# Stepwise edits to a nanobody against a helix-turn-helix regulator

The target was a helix-turn-helix transcriptional regulator from Eubacteriales.

Target sequence: MNVTYKKLWKLLIDKQITAADIRRATELSSCTMSKLRHDEPVSITVLLKVAAVLDCDISDMCEFEKSSVDR

Starting nanobody, numbered sequentially along the chain: QVQLVESGGGLVQAGGSLRLSCAASGRGVSVKLTGWFRQAPGKERDIVAAILIRSGRTYYADSVKGRFTISRDNAKNTVYLQMNSLKPEDTAVYYCNADARDPRTGVYFESWGQGTQVTVSS

All structures and binding effects were computed rather than measured.

## Step 1: Ala50Phe

Binder Ala50, in CDR2, lay just within reach of target Leu48. With Ala50Phe, the binder was predicted to grip the target far worse. No reliable complex emerged, possibly because the ring did not fit. The starting design remained the template.

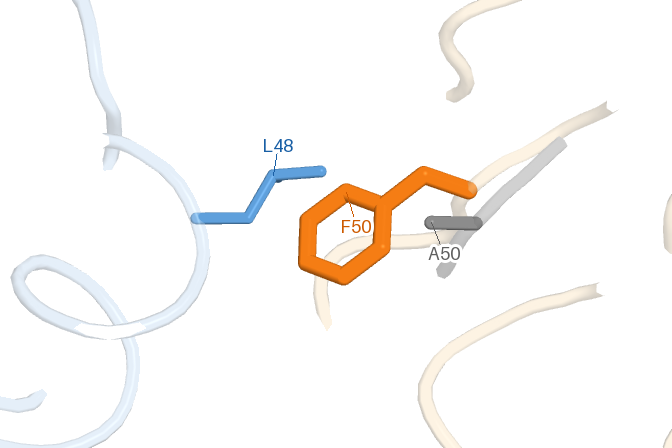
Ala50Phe overlaid on the template's pose near target Leu48, with the old side chain gray, the new one orange and the target blue. Each close-up shows one of several predicted models, with close polar atoms joined by dashes; some don't hold up in repeat predictions, and the text doesn't count them.

## Step 2: Lys32Arg, Tyr59Trp and Gly106Arg

Binder Lys32 (CDR1) formed a salt bridge with target Asp55, while Gly106 (CDR3) had no stable contact. Tyr59 (CDR2) rested against target Leu48 and Ile58, hydrogen-bonding to the latter's backbone. Relative to the template, the three edits greatly reduced predicted binding. The variant could not be placed reliably, and no single edit could be blamed.

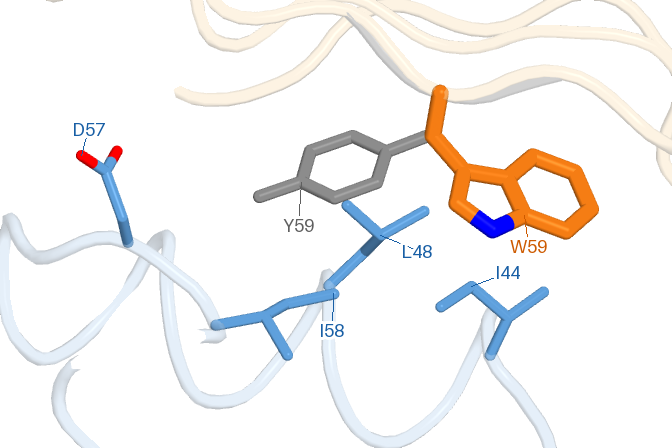
Tyr59Trp overlaid on the template's pose, with target Ile44, Leu48, Asp57 and Ile58.

## Step 3: Ser55Arg, Arg101Tyr and Gly106Arg

Binder Ser55 (CDR2) hydrogen-bonded to target Asp57, whereas Arg101 and Gly106 (CDR3) made no lasting contact. Following these edits, predicted binding was enhanced, and all three entered the template.

Arg55 lay against target Cys56 and engaged target Asp55 through a salt bridge and a backbone hydrogen bond, while binder Lys32 lost its bridge. As the only new residue in steady contact, Arg55 plausibly contributed, but its effect was not isolated.

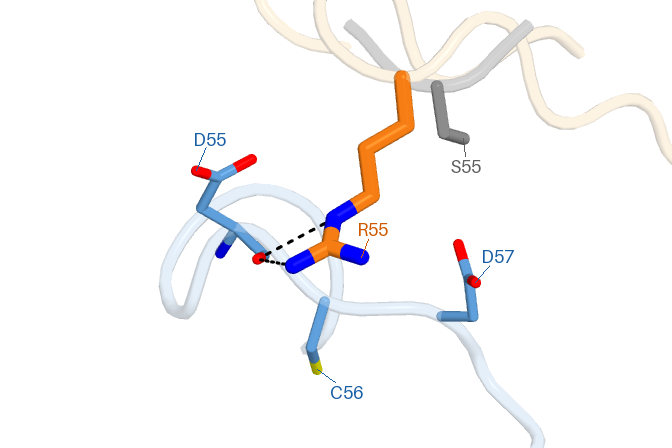
Ser55Arg with target Asp55, Cys56 and Asp57.

## Step 4: Leu52Ile and Arg57Gly

In CDR2, Leu52 covered target Leu48, Ala51 and Ala52, and Arg57 formed a salt bridge with target Asp57. With both edits, the binder's modelled grip was worse.

Ile52 only grazed target Ala51 and Cys56, Gly57 offered no contact, and binder Arg55 lost its salt bridge. Poorer helix packing, lost charge pairing or both could have been responsible.

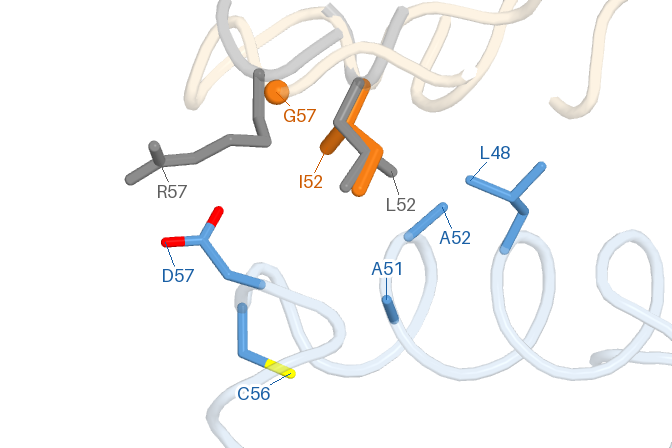
Leu52Ile and Arg57Gly with target Leu48, Ala51, Ala52, Cys56 and Asp57.

## Step 5: Lys32Phe

Binder Lys32 now only brushed target Ala52. The computed effect of Lys32Phe was a large reduction in binding. No dependable pose was found. The faint original contact did not explain this, although a rigid ring may have been hard to accommodate.

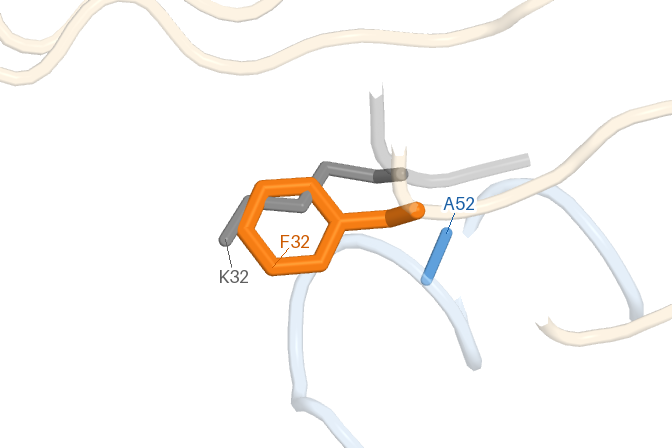
Lys32Phe beside target Ala52.

## Step 6: Arg54Ile and Tyr59Val

In CDR2, Arg54 formed a salt bridge with target Asp55, and Tyr59 still met target Leu48 and Ile58. Following both edits, predicted binding was sharply reduced. The complex was too uncertain to interpret, and losing either the charge or the ring could have mattered.

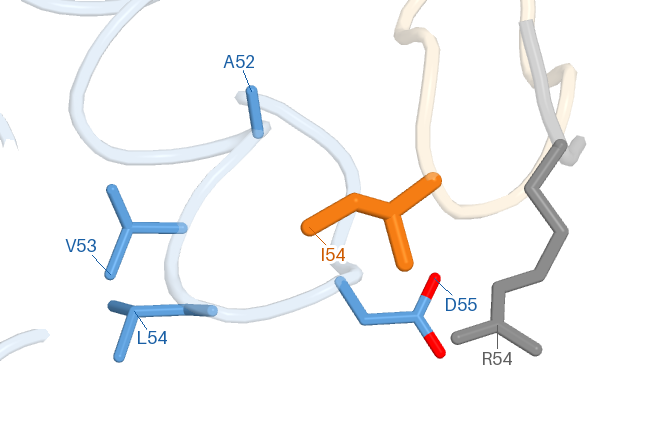
Arg54Ile with target Ala52, Val53, Leu54 and Asp55.

## Step 7: Asp99Phe

Binder Asp99 (CDR3) formed a salt bridge with target Lys49. With Asp99Phe, the binder was predicted to grip far better, and this variant became the template.

Phe99 nestled among target Thr26, Lys49, Ala52 and Val53. Their methyl groups and lysine's hydrocarbon stem offered a largely nonpolar surface, so burying a ring there probably outweighed the lost charge pair.

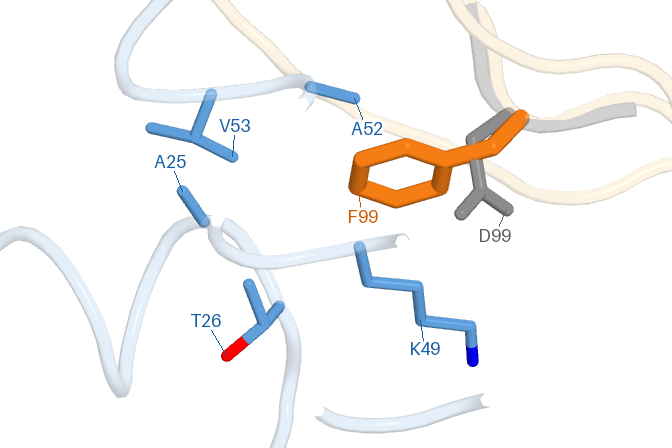
Asp99Phe with target Ala25, Thr26, Lys49, Ala52 and Val53.

## Step 8: Tyr108Val

Binder Tyr108 (CDR3) spanned target Ala25 and Val53. Relative to the new template, Tyr108Val greatly reduced predicted binding. Val108 reached only Ala25, and binder Phe99 lost target Thr26, suggesting that valine could not replace the broad ring.

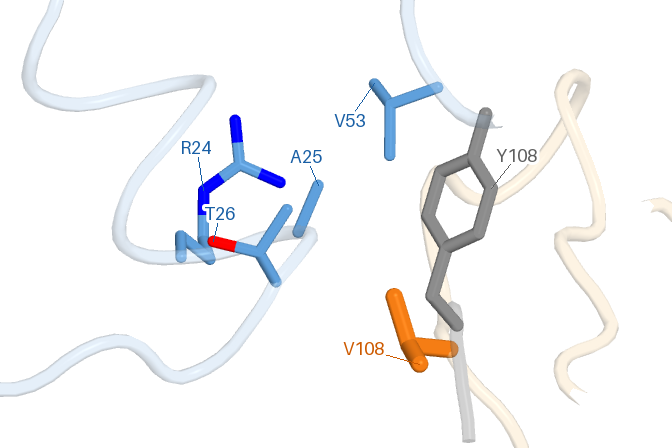
Tyr108Val with target Arg24, Ala25, Thr26 and Val53.

## Step 9: Tyr59Ala and Tyr108Lys

In this template, binder Tyr59 leaned on target Ile44, and Tyr108 on target Ala25 and Val53. Following both edits, computed binding was much reduced.

Ala59 touched target Leu48, while Lys108 kept Ala25 and paired with target Glu27. Binder Arg55 lost its bridge to target Asp55. The new contacts apparently did not compensate for this and the removal of two rings.

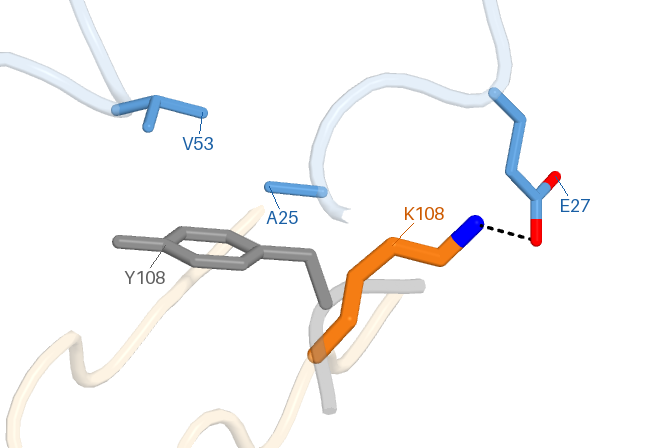
Tyr108Lys with target Ala25, Glu27 and Val53.

## Step 10: Tyr108Ile

Binder Tyr108, lying across target Ala25 and Val53, was next replaced by isoleucine. With this edit, the predicted grip was far worse.

Ile108 retained both partners, but binder Phe99 lost target Ala52, and binder Arg55 switched from target Asp55 to Asp57 and Asp60. Tyrosine's shape may therefore have helped seat the wider interface.

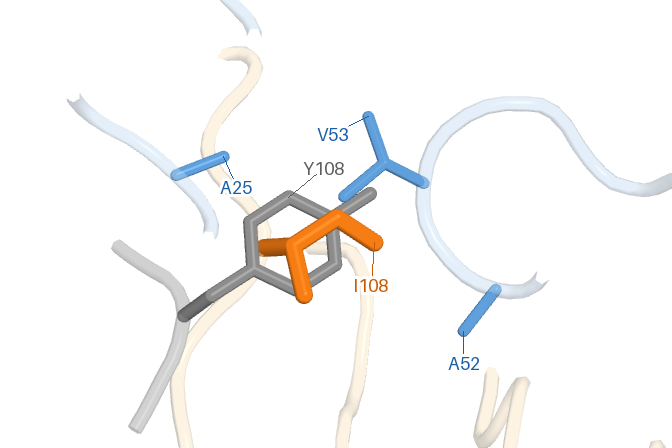
Tyr108Ile with target Ala25, Ala52 and Val53.

## Step 11: Leu33Val, Leu52Ile and Phe99Trp

Binder Leu33 (CDR1) contacted target Leu48 and Lys49; Leu52 covered target Leu48, Ala51 and Ala52; and Phe99 met target Thr26, Lys49, Ala52 and Val53. The modelled effect of the three edits was a large loss of binding.

On the target, Val33 no longer reached Lys49, Ile52 missed Ala51, and Trp99 missed Ala52. All remained hydrophobic, which suggested that exact shape mattered.

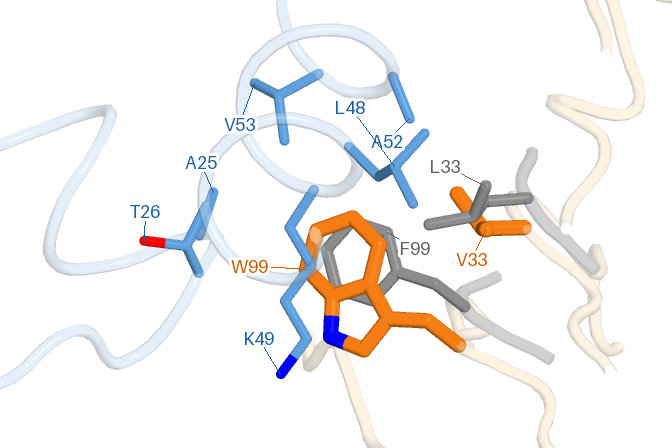
Phe99Trp and Leu33Val with target Thr26, Leu48, Lys49, Ala52 and Val53.

## Step 12: Leu52His, Arg54Met and Tyr108His

Binder Leu52 sat on target Leu48, Ala51 and Ala52, Arg54 paired with target Asp55, and Tyr108 met target Ala25 and Val53. Following these edits, predicted binding was greatly reduced.

His52 exchanged helix packing for a hydrogen bond to target Asp55, Met54 made no stable contact, and His108 kept tyrosine's partners. The CDR2 losses were a plausible cause, though His108 could also have contributed.

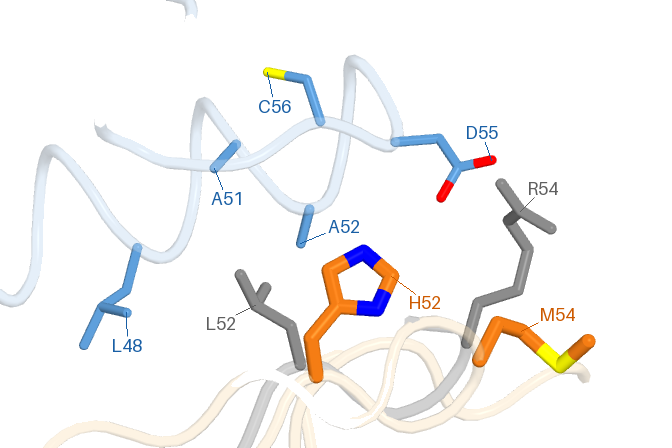
Leu52His and Arg54Met with target Leu48, Ala51, Ala52, Asp55 and Cys56.

## Step 13: Leu52Asp and Arg54Gly

These edits again replaced binder Leu52, on the helix around target Ala51, and binder Arg54, paired with target Asp55. With both, the binder was expected to grip far worse.

Asp52 scarcely reached target Ala52, and Gly54 had no lasting partner. Placing a carboxylate against nonpolar surface and removing a salt bridge were both likely costs.

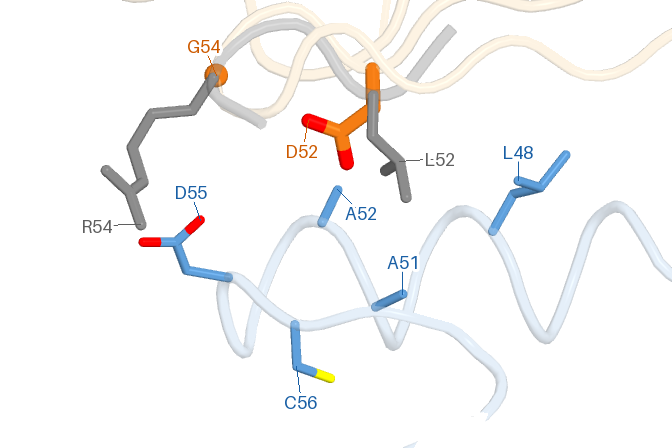
Leu52Asp and Arg54Gly with target Leu48, Ala51, Ala52, Asp55 and Cys56.

## Step 14: Phe99Ala

Binder Phe99 lay among target Thr26, Lys49, Ala52 and Val53. Relative to the template, Phe99Ala severely reduced predicted binding. No trustworthy pose remained, consistent with the ring serving as an anchor that a methyl group could not provide.

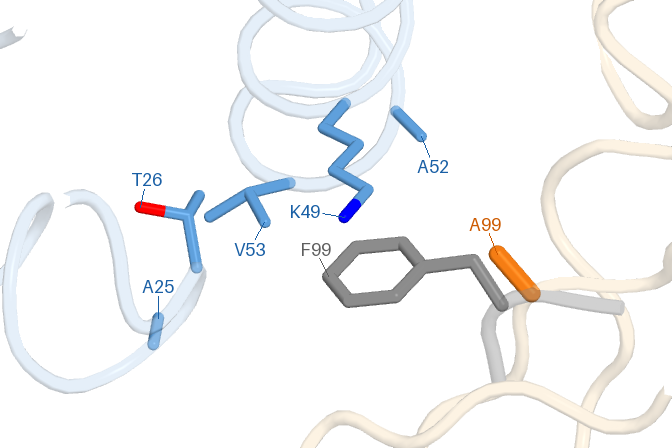
Phe99Ala with target Ala25, Thr26, Lys49, Ala52 and Val53.

## Step 15: Gly28Val

Binder Gly28 (CDR1) had no persistent target contact. Following Gly28Val, predicted binding was essentially unaltered, and the template was kept. Val28 also stayed off the target, which probably explained the tolerance, although binder Arg55 and Phe99 lost some packing.

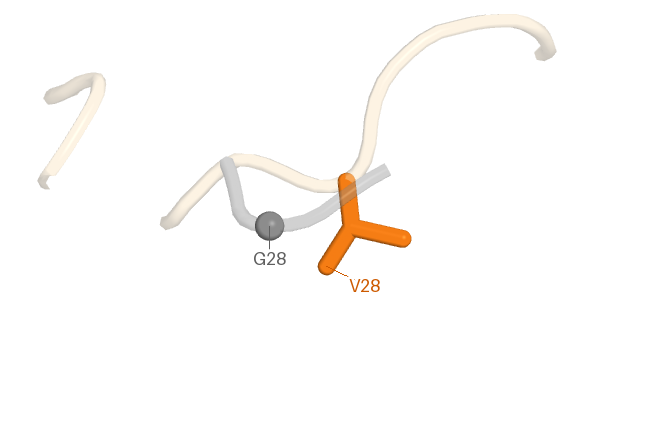
Gly28Val, with no target residue close enough to be drawn.

## Step 16: Lys32Arg and Tyr59Trp

Binder Lys32 grazed target Ala52, and Tyr59 rested on target Ile44. With both edits, the binder was predicted to grip better, and both were retained.

Arg32 and Trp59 kept the same partners. Binder Ala50 settled against target Leu48, while framework Ile47 left target Ile44, changes that did not clearly explain the gain. The same pair had fared far worse alongside Gly106Arg in step 2, so its effect apparently depended on one or more of Ser55Arg, Arg101Tyr and Asp99Phe.

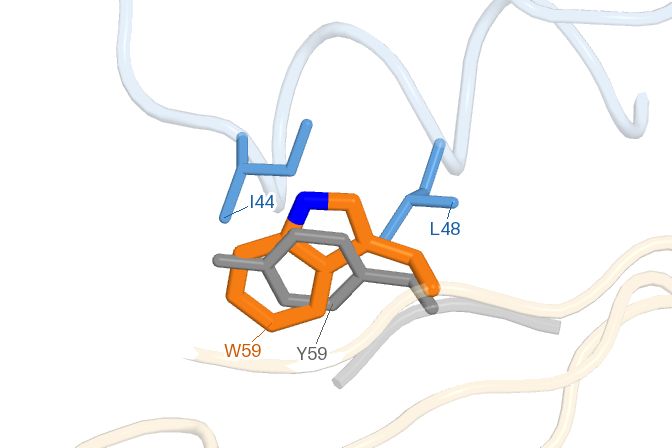
Tyr59Trp with target Ile44 and Leu48.

## The final design and the target's preferences

The best design carried Lys32Arg, Ser55Arg, Tyr59Trp, Asp99Phe, Arg101Tyr and Gly106Arg. It was predicted to bind far better than the starting nanobody, through a confidently modelled interface.

Final sequence: QVQLVESGGGLVQAGGSLRLSCAASGRGVSVRLTGWFRQAPGKERDIVAAILIRRGRTWYADSVKGRFTISRDNAKNTVYLQMNSLKPEDTAVYYCNAFAYDPRTRVYFESWGQGTQVTVSS

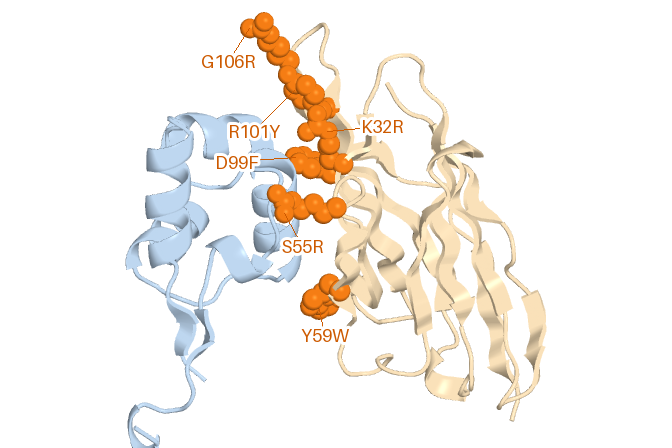
The final complex, with the target pale blue, the binder pale orange and side chains differing from the start as orange spheres.

The predictions favored closely fitted hydrophobic side chains over the target's helices. Binder Phe99, against target Thr26, Lys49, Ala52 and Val53, gave the clearest gain, and Tyr108, across target Ala25 and Val53, outperformed valine and isoleucine. Binder Leu33, Leu52 and a small Ala50 surrounded target Leu48, with an aromatic residue at binder position 59 beside target Ile44. Positive charge appeared to suit the acidic loop, where binder Arg54, Arg55 and Arg57 met target Asp55 and Asp57. Binder Glu110, never edited, paired with target Lys49.

The predictions disfavored phenylalanine at binder positions 32 and 50, and loss of the ring at 99 or 108. Variants that replaced the interface leucines, removed CDR2 arginines or shrank residue 59 also fared worse, although that evidence came only from combined edits.